The target is the DUF7352 domain-containing protein, known from marine sediment metagenome sequence; the binder is a nanobody, numbered sequentially along the chain shown.

Target sequence: MKAVWKYPTKPDIFGHELPEGAQVVHFDMQHGEPTMWVLVDTDAPLDQRPFLVAGTGHELPVDARYIASCIDRELGLVWHLFEPLAGGH

Starting nanobody sequence: QVQLQESGGGLEQAGDSLRLSCAASGLTFSSNAMGWFRQAPGKEREFVAYILLKRGITYYTNSVKGRFTISRDNAKNTVYLQMNSLKPEDTAVYYCARILGWYLLSGTFDVAYWGQGTQVTVSS

Predicted structure:
């Protein structure tokens, strides 16, 4: 069964257990936090998925594939969501 | 019952190498995140390294980068920590852990299972 789940984020490299094949479909501010919405198959087995949220101008600590950006209009900040390609060097 | 059994700890001199093993039983290994943490006397338990077992992606705390290597053998349900160029500040009890969730830069980890620990002592 397909559903859209949401996950509040913060500037970090982090991971969640998500159903296999999960796809980020939206990334935006909600309740003062950059939040990602993920399309999932609720019957799929769980998989550890890494993510990275960084601000404009910050160095990325790892190689990562870009997913989306969102604007915090209240604070004048822009957040960028990535999926790490390899572990930390 | 999930059980994590560490082995390979011991007494070493600075500059030596040591390999820790963590054998896991009672869990489905391939979809997990596993890692090593350590606790020096009088200090809080700190993250050392972890690995996403399916993807093979690894992460390290800064003080061990270039010296320690985490690896896995999924067929044996085992995670390893190769510790090279040991320093006295590496002295600690080393714990194997199964990790549910993690925030690397914040240093926050949601650990499901801990091993009993293995002592590593490095003299100068």
């Amino acid at each position: 069964m397909k559903a859209v789940w949401k996950y509040p984020t913060k500037p970090d490299i982090f991971g969640h257990e998500l159903p296999e094949g999960a796809q980020v479909v939206h990334f935006d501010m909600q309740h003062g936090e950059p939040t990602m919405w993920v399309l999932v198959d609720t019957d799929a087995p769980l998989d550890q998925r890494p993510f990275l949220v960084a601000g404009t101008g910050h160095e990325l600590p790892v190689d990562a594939r870009y997913i989306a950006s969102c604007i915090d209009r209240e604070l004048g900040l822009v957040w960028h969501l990535f999926e790490p390609l390899a572990g930390g060097h | 019952q999930v059980q994590l059994q560490e082995s390979g700890g011991g007494l070493e001199q600075a500059g030596d190498s040591l390999r820790l093993s963590c054998a896991a039983s009672g869990l489905t290994f391939s979809s997990n995140a596993m890692g090593w943490f350590r606790q020096a006397p009088g200090k809080e338990r700190e993250f050392v390294a972890y690995i996403l077992l399916k993807r093979g992606i690894t992460y390290y705390t800064n003080s061990v980068k270039g010296r320690f290597t985490i690896s896995r053998d999924n067929a044996k349900n085992t995670v390893y920590l190769q510790m090279n160029s040991l320093k006295p500040e590496d002295t600690a009890v080393y714990y194997c852990a199964r990790i549910l969730g993690w925030y690397l830069l914040s240093g926050t980890f949601d650990v499901a299972y801990w091993g009993q620990g293995t002592q590593v002592t490095v003299s100068s």

Everything below is computed: a structure prediction model, not a laboratory assay, supplied both the poses and the verdicts, so real binding remains unknown.

Trial 1 combined L52R in CDR2 with W102F in CDR3, and the modelled interaction got stronger. In the starting design, L52 lay against the target's P50. R52 kept that contact, added Q48, and formed a salt bridge with D47 and a side-chain hydrogen bond to the backbone of Q48, despite the nearby like charge of R49. The binder's R55 gave up those same polar contacts, while K54 gained a salt bridge to D47. F102 still covered I13, F14 and G15 and kept its backbone pairing with G15, but lost W102's contact with P50 and hydrogen bond to Q48. A likely benefit is the new positive charge beside acidic D47, though the two mutations were not separated. Both were carried forward, making this design the reference.

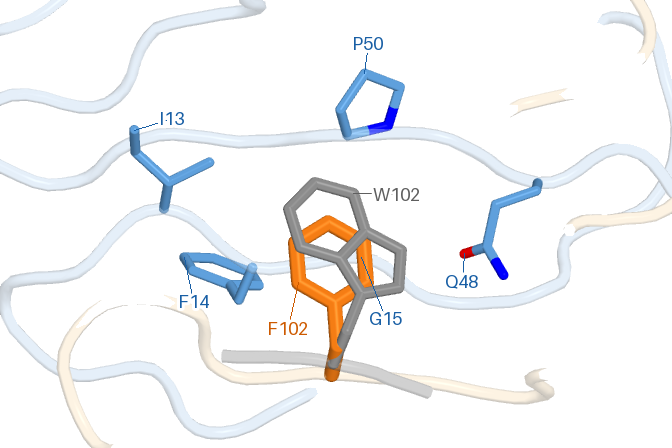
Close-up of W102F, with the old side chain in gray, the new one in orange and target residues I13, F14, G15, Q48 and P50 in blue. In every panel, a dashed line is a polar contact in that particular model; the text follows the consensus of the predictions, so the two can differ.

Trial 2 paired K54M with Y59V, both in CDR2. The variant underperformed the reference in silico by a wide margin, and the model could not settle on a docked arrangement. In the reference, K54 made salt bridges with the target's E20 and D47, while Y59 rested on I13, G87 and G88. Methionine has no charge to offer the two acids, and valine is smaller than tyrosine and lacks its ring. Losing both kinds of contact plausibly hurt, but the trial cannot apportion the blame. Neither mutation was kept.

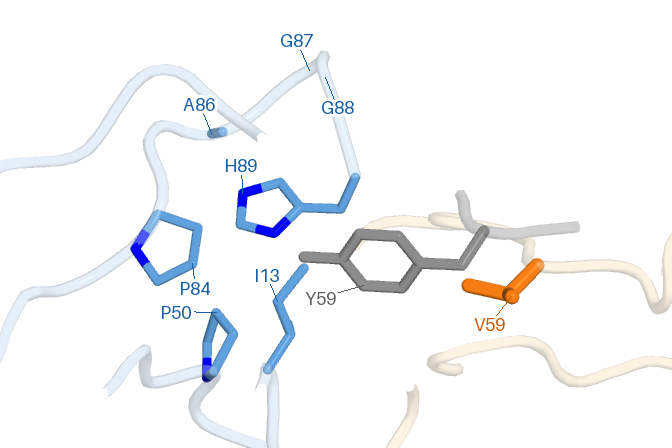
Close-up of Y59V beside target residues I13, P50, P84, A86, G87, G88 and H89.

In trial 3, L104N and L105Y changed neighbouring positions in CDR3. The modelled interaction got much weaker, with no reliable placement on the target. L104 had set its side chain against I13 and made backbone hydrogen bonds to D12 and I13. L105 also had a backbone hydrogen bond to D12 and lay close against that residue. Asparagine is polar where leucine had met a nonpolar isoleucine, which may have contributed; the effect of L105Y remains tangled with it. The reference stayed unchanged.

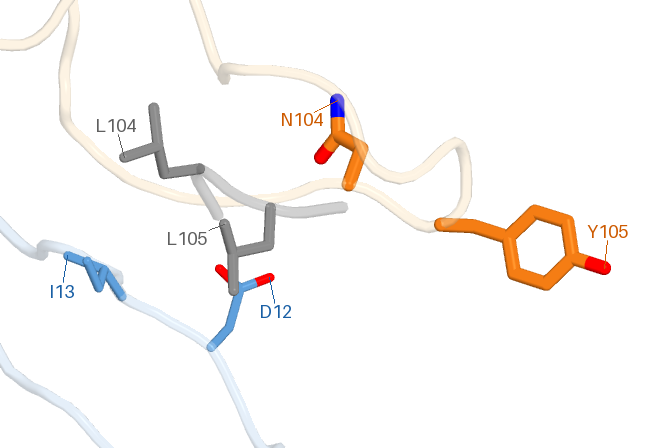
Close-up of L104N and L105Y, with the variant laid onto the earlier design's pose, near target residues D12 and I13.

Trial 4 tested L104A together with S106E, again in CDR3. It fell far below the reference in silico, and the model lost confidence in how the nanobody docked. The leucine's contact with I13 was at stake, along with the hydrogen bonds that S106 made to K10 and D12 through its side chain and to D12 through its backbone. Alanine offers less nonpolar surface, and glutamate brings a negative charge close to acidic D12, so both changes could plausibly have cost something. Neither was carried forward.

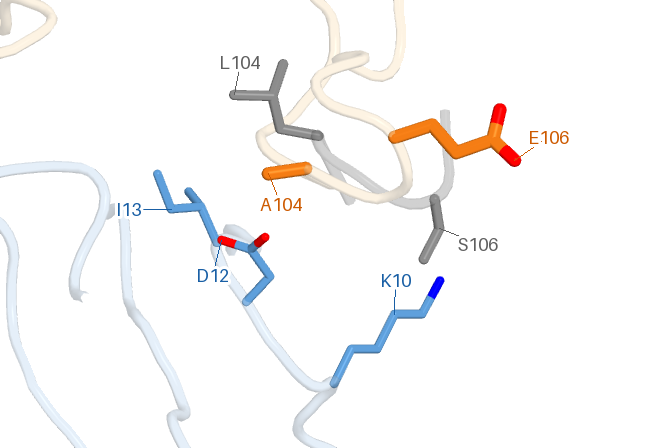
Close-up of L104A and S106E near target residues K10, D12 and I13.

Trial 5 introduced F102K and Y103H, side by side in CDR3. The predicted interaction weakened severely, and the interface could no longer be placed with confidence. F102 had covered I13, F14 and G15, with a backbone pairing to G15, while Y103 had lain across K10, D12 and F14. Lysine puts a charged, flexible chain where an aromatic ring had met largely nonpolar surface, a plausible liability. Histidine kept a ring at 103, but a smaller and more polar one. The pair was dropped without either change being isolated.

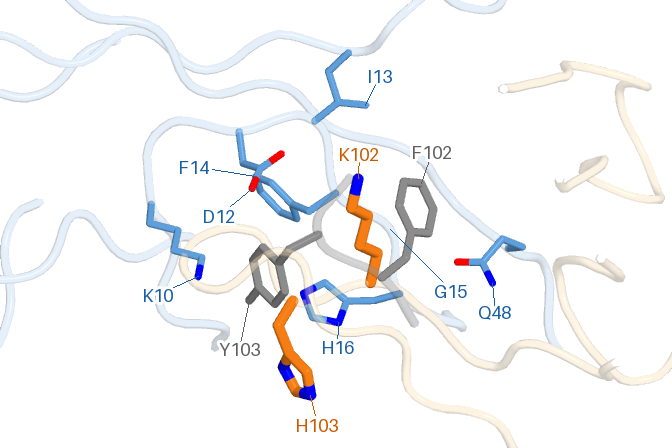
Close-up of Y103H and F102K, with the variant laid onto the earlier design's pose, near target residues K10, D12, I13, F14, G15, H16 and Q48.

For trial 6, the CDR3 mutations were L100Q and L104V. Together they underperformed the reference by a large margin in silico, leaving no dependable docked pose. L100 had contributed backbone hydrogen bonds to the target's E17 and Q48; L104 had combined its backbone bonds to D12 and I13 with side-chain contact on I13. Valine is still nonpolar but shorter than leucine, so it may have filled the space against I13 less well. The contacts do not show whether that or the polar glutamine mattered more. The reference carried on without them.

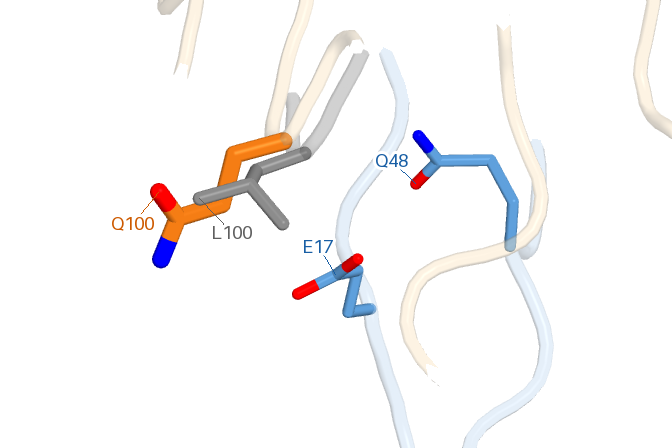
Close-up of L100Q near target residues E17 and Q48.

Trial 7 joined Y50Q in CDR2 to L105H in CDR3. The modelled interaction again became much weaker, and the docking prediction turned uncertain. Y50 had only grazed Q48, so there was little direct contact to lose there. L105 was more engaged, with its backbone hydrogen-bonded to D12 and its side chain against the same residue. A bulkier ring in that close contact may have fitted poorly, but this is tentative because Y50Q was present too. Y50 and L105 were retained.

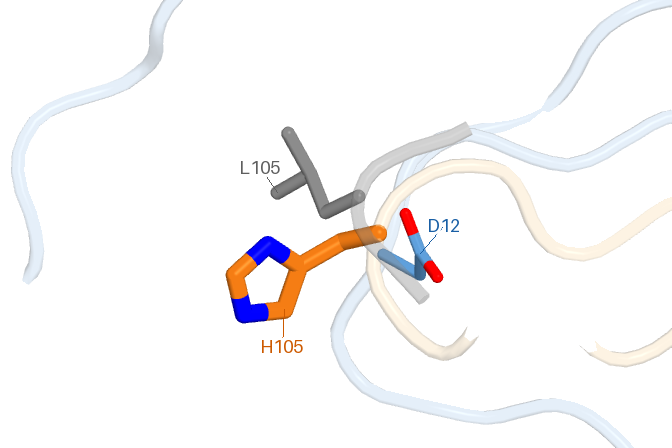
Close-up of L105H near target residue D12.

Trial 8 brought F102Y and Y103I to the centre of CDR3. The result was a large predicted loss against the reference, without a trustworthy position for the binder. Tyrosine kept the aromatic ring at 102 but added a polar hydroxyl where phenylalanine had faced I13, F14 and G15. At 103, isoleucine removed the ring that had spanned K10, D12 and F14. Loss of that aromatic surface is a reasonable suspect, though F102Y cannot be excluded. Both original residues stayed in the reference.

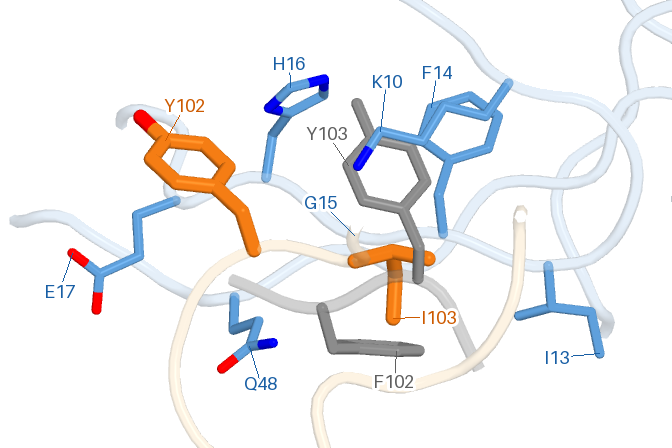
Close-up of Y103I and F102Y near target residues K10, I13, F14, G15, H16, E17 and Q48.

Trial 9 placed prolines in two loops: R52P in CDR2 and L100P in CDR3. It scored far below the reference in silico, and the predicted complex lost its definition. R52 had supplied the salt bridge to D47, the hydrogen bond to Q48's backbone and contact with P50. L100 had used its own backbone to reach E17 and Q48. Proline carries no charge to replace arginine's, and its ring restricts the backbone, so either substitution could have been costly. The reference remained as before.

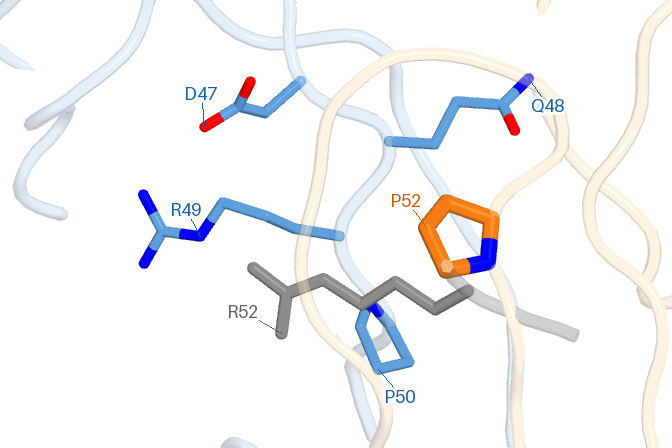
Close-up of R52P near target residues D47, Q48, R49 and P50.

In trial 10, Y103I was combined with S106Y, both in CDR3. The variant did much worse than the reference by prediction, with its docked position unresolved. Y103 had lain against K10, D12 and F14, while the small S106 had hydrogen-bonded to K10 and D12. Isoleucine gave up the aromatic ring, and tyrosine put a much larger side chain in serine's place. Crowding at 106 is one possible explanation, but the pairing leaves the two effects mixed. Neither mutation moved forward.

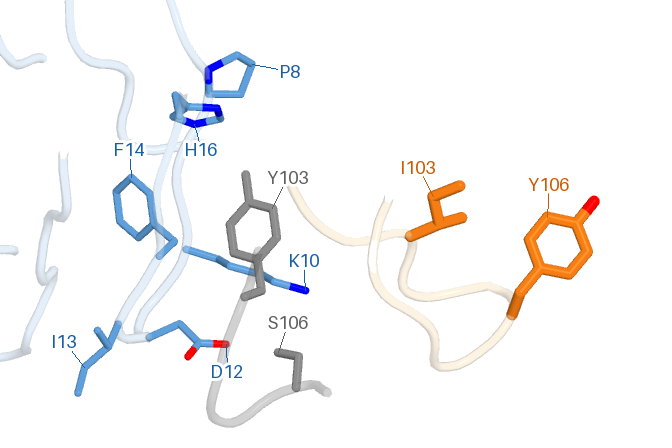
Close-up of Y103I and S106Y, with the variant laid onto the earlier design's pose, near target residues P8, K10, D12, I13, F14 and H16.

Trial 11 made the CDR3 changes F102L and L104F, which shifted the aromatic ring from one position to the other. The modelled interaction weakened greatly, and no firm pose emerged. F102 had covered I13, F14 and G15, whereas L104 had sat on I13 between its backbone bonds to D12 and I13. Both new residues are nonpolar, so greasiness alone was apparently not enough; side-chain shape and size probably mattered. Which swap did more harm is unclear. The reference kept F102 and L104.

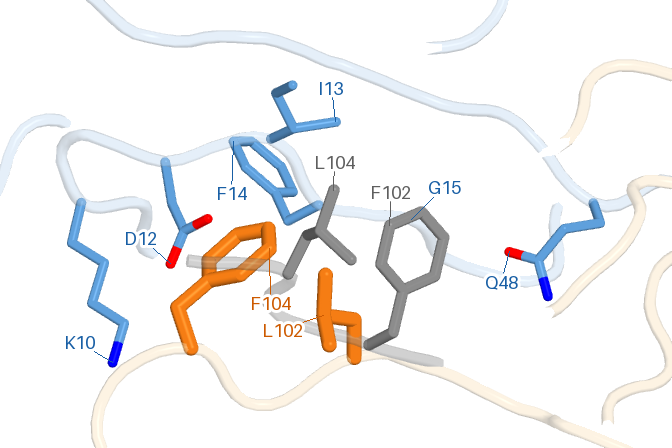
Close-up of F102L and L104F, with the variant laid onto the earlier design's pose, near target residues K10, D12, I13, F14, G15 and Q48.

Trial 12 coupled R52I in CDR2 with L105S in CDR3. Its predicted performance was about level with the reference, so the reference was retained. I52 still touched Q48 and P50 but lost arginine's bonds to D47 and the backbone of Q48. R55, a neighbour in the same loop, took up both. S105 kept its backbone hydrogen bond to D12 and replaced leucine's side-chain contact with a hydrogen bond to D12. Those substitutions may explain the near balance, even though T58 lost its backbone bond to G88 and Y59 lost contact with G87 and G88.

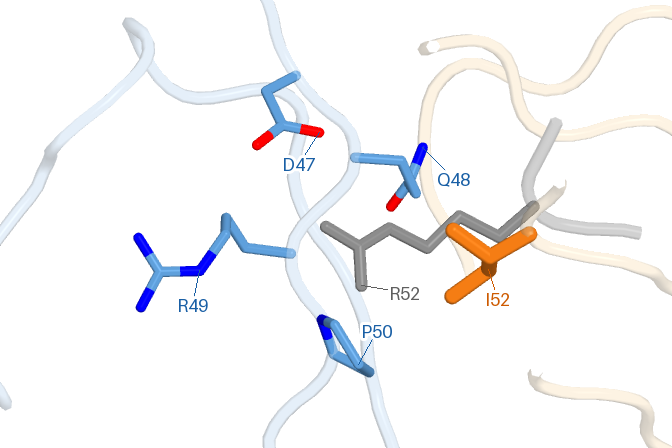
Close-up of R52I near target residues D47, Q48, R49 and P50.

Trial 13 combined S31R in CDR1 with R55T in CDR2, and the variant outperformed the reference in silico. S31 had hydrogen-bonded to L46's backbone and paired with Q48 through its own backbone. R31 kept the Q48 pairing, formed a salt bridge with E20 and lay against P45 and L46. R55 had no steady target contact in the reference, so T55, which only brushed A86, gave up little there. The new charge pairing with E20 plausibly helped. It came with a gain by I57 on P84 and the loss of the T58 and Y59 contacts with G87 and G88. Both mutations entered the new reference.

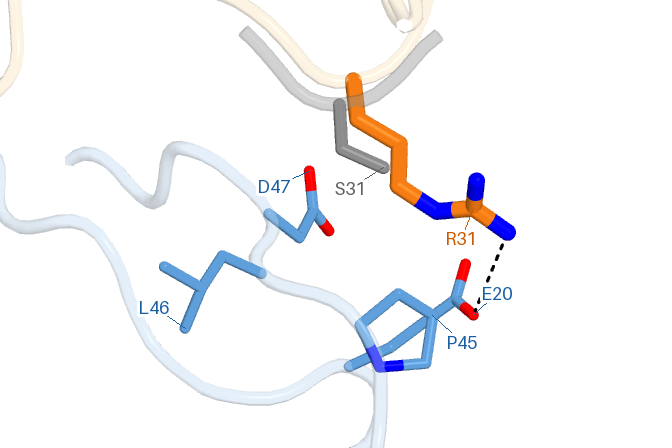
Close-up of S31R near target residues E20, P45, L46 and D47.

Trial 14 changed adjacent CDR3 residues through L100V and G101S. The modelled interaction got stronger again. L100 had touched E17 and used its backbone to hydrogen-bond with Q48; V100 preserved both contacts and added a backbone pairing with E17. G101 had made only marginal contact with G15 and Q48, and S101 extended this light contact to H16. The extra backbone pairing may account for some of the gain, but no variant separated the two mutations. Both became part of the reference.

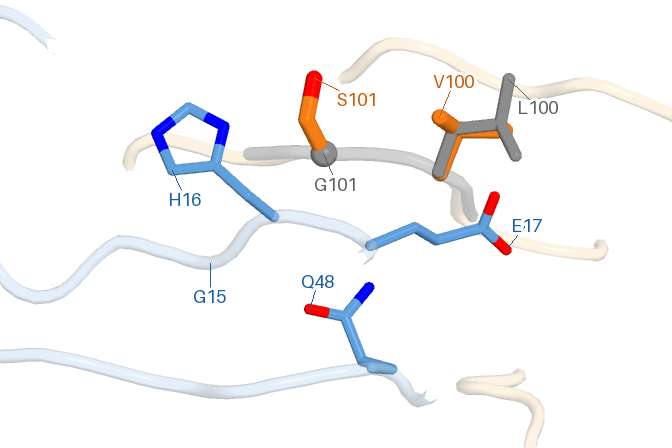
Close-up of L100V and G101S near target residues G15, H16, E17 and Q48.

Trial 15 returned to R52I and L105S, now on the updated reference. This time the pair underperformed by a large margin in silico. I52 again contacted Q48 and P50 without arginine's polar bonds, but position 55 was now threonine and could not supply the charge that R55 had offered. R31 did reach D47, yet K54 lost its salt bridge with E20. S105 bonded to P11's backbone instead of D12, and L104 also lost its backbone bond to D12. The missing arginine backup is a likely part of the difference. Neither mutation was kept.

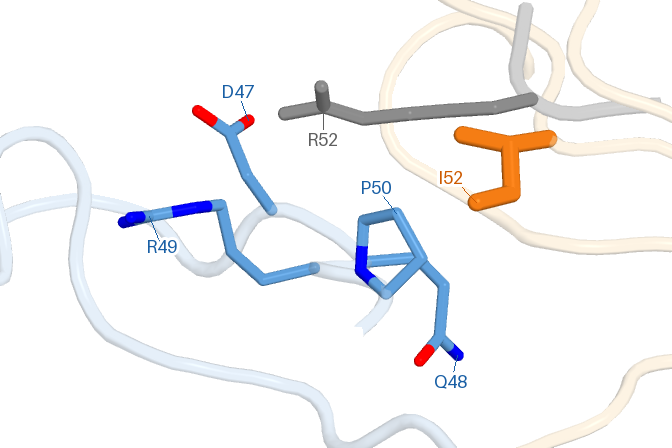
Close-up of R52I near target residues D47, Q48, R49 and P50.

Trial 16 tested L104Q with A112D, both in CDR3. The predicted interaction was much weaker, although Q104 retained all of L104's listed contacts with D12 and I13, and position 112 had no steady target contact before or after. Elsewhere, R52 lost its bonds to D47 and Q48's backbone, while R31 gained a salt bridge with D47. Polar glutamine may suit the I13 surface less well than leucine, but the contacts do not fully explain so large a drop. The reference was left intact.

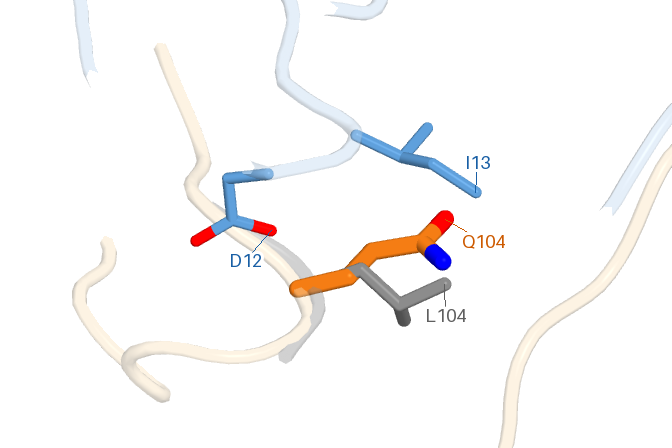
Close-up of L104Q near target residues D12 and I13.

The overall best was therefore the design from trial 14, carrying S31R, L52R, R55T, L100V, G101S and W102F. It was predicted to perform far better than the starting nanobody, with a confident modelled interface.

Best nanobody sequence: QVQLQESGGGLEQAGDSLRLSCAASGLTFSRNAMGWFRQAPGKEREFVAYIRLKTGITYYTNSVKGRFTISRDNAKNTVYLQMNSLKPEDTAVYYCARIVSFYLLSGTFDVAYWGQGTQVTVSS

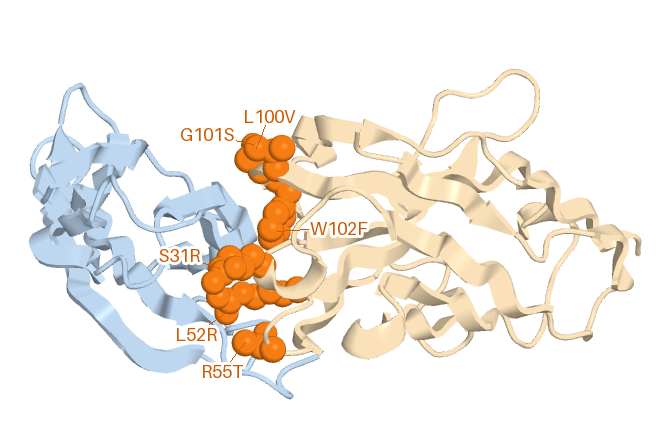
The whole final complex, with the target in pale blue, the binder in pale orange and the side chains that differ from the start as orange spheres.

For this target, the predictions favor positive side chains facing its acidic residues: R31 toward E20, R52 toward D47, K54 toward both, and R98 toward E17, although R98 was never varied. Position 52 depends on its surroundings: isoleucine, tested with L105S, was tolerated while R55 could take over, but not once position 55 was threonine.

In CDR3, the favored pattern is an aromatic F102 over I13, F14 and G15, Y103 across K10, D12 and F14, and a leucine at 104 against I13. Every replacement tried at 103 or 104 accompanied a large predicted loss, as did lysine, tyrosine and leucine at 102, but always alongside another mutation. V100 is favored for its backbone bonds to E17 and Q48. L105 is the safer choice beside D12; serine there had mixed results, always with R52I. A small, polar S106 suits K10 and D12, while glutamate and tyrosine there appeared only in failing pairs.

The sensible cautions are to avoid removing positive charge near E20 and D47 without a replacement, adding negative charge beside D12, or disturbing the aromatic and leucine contacts around I13. Retaining the listed contacts is not sufficient by itself, as L104Q with A112D showed.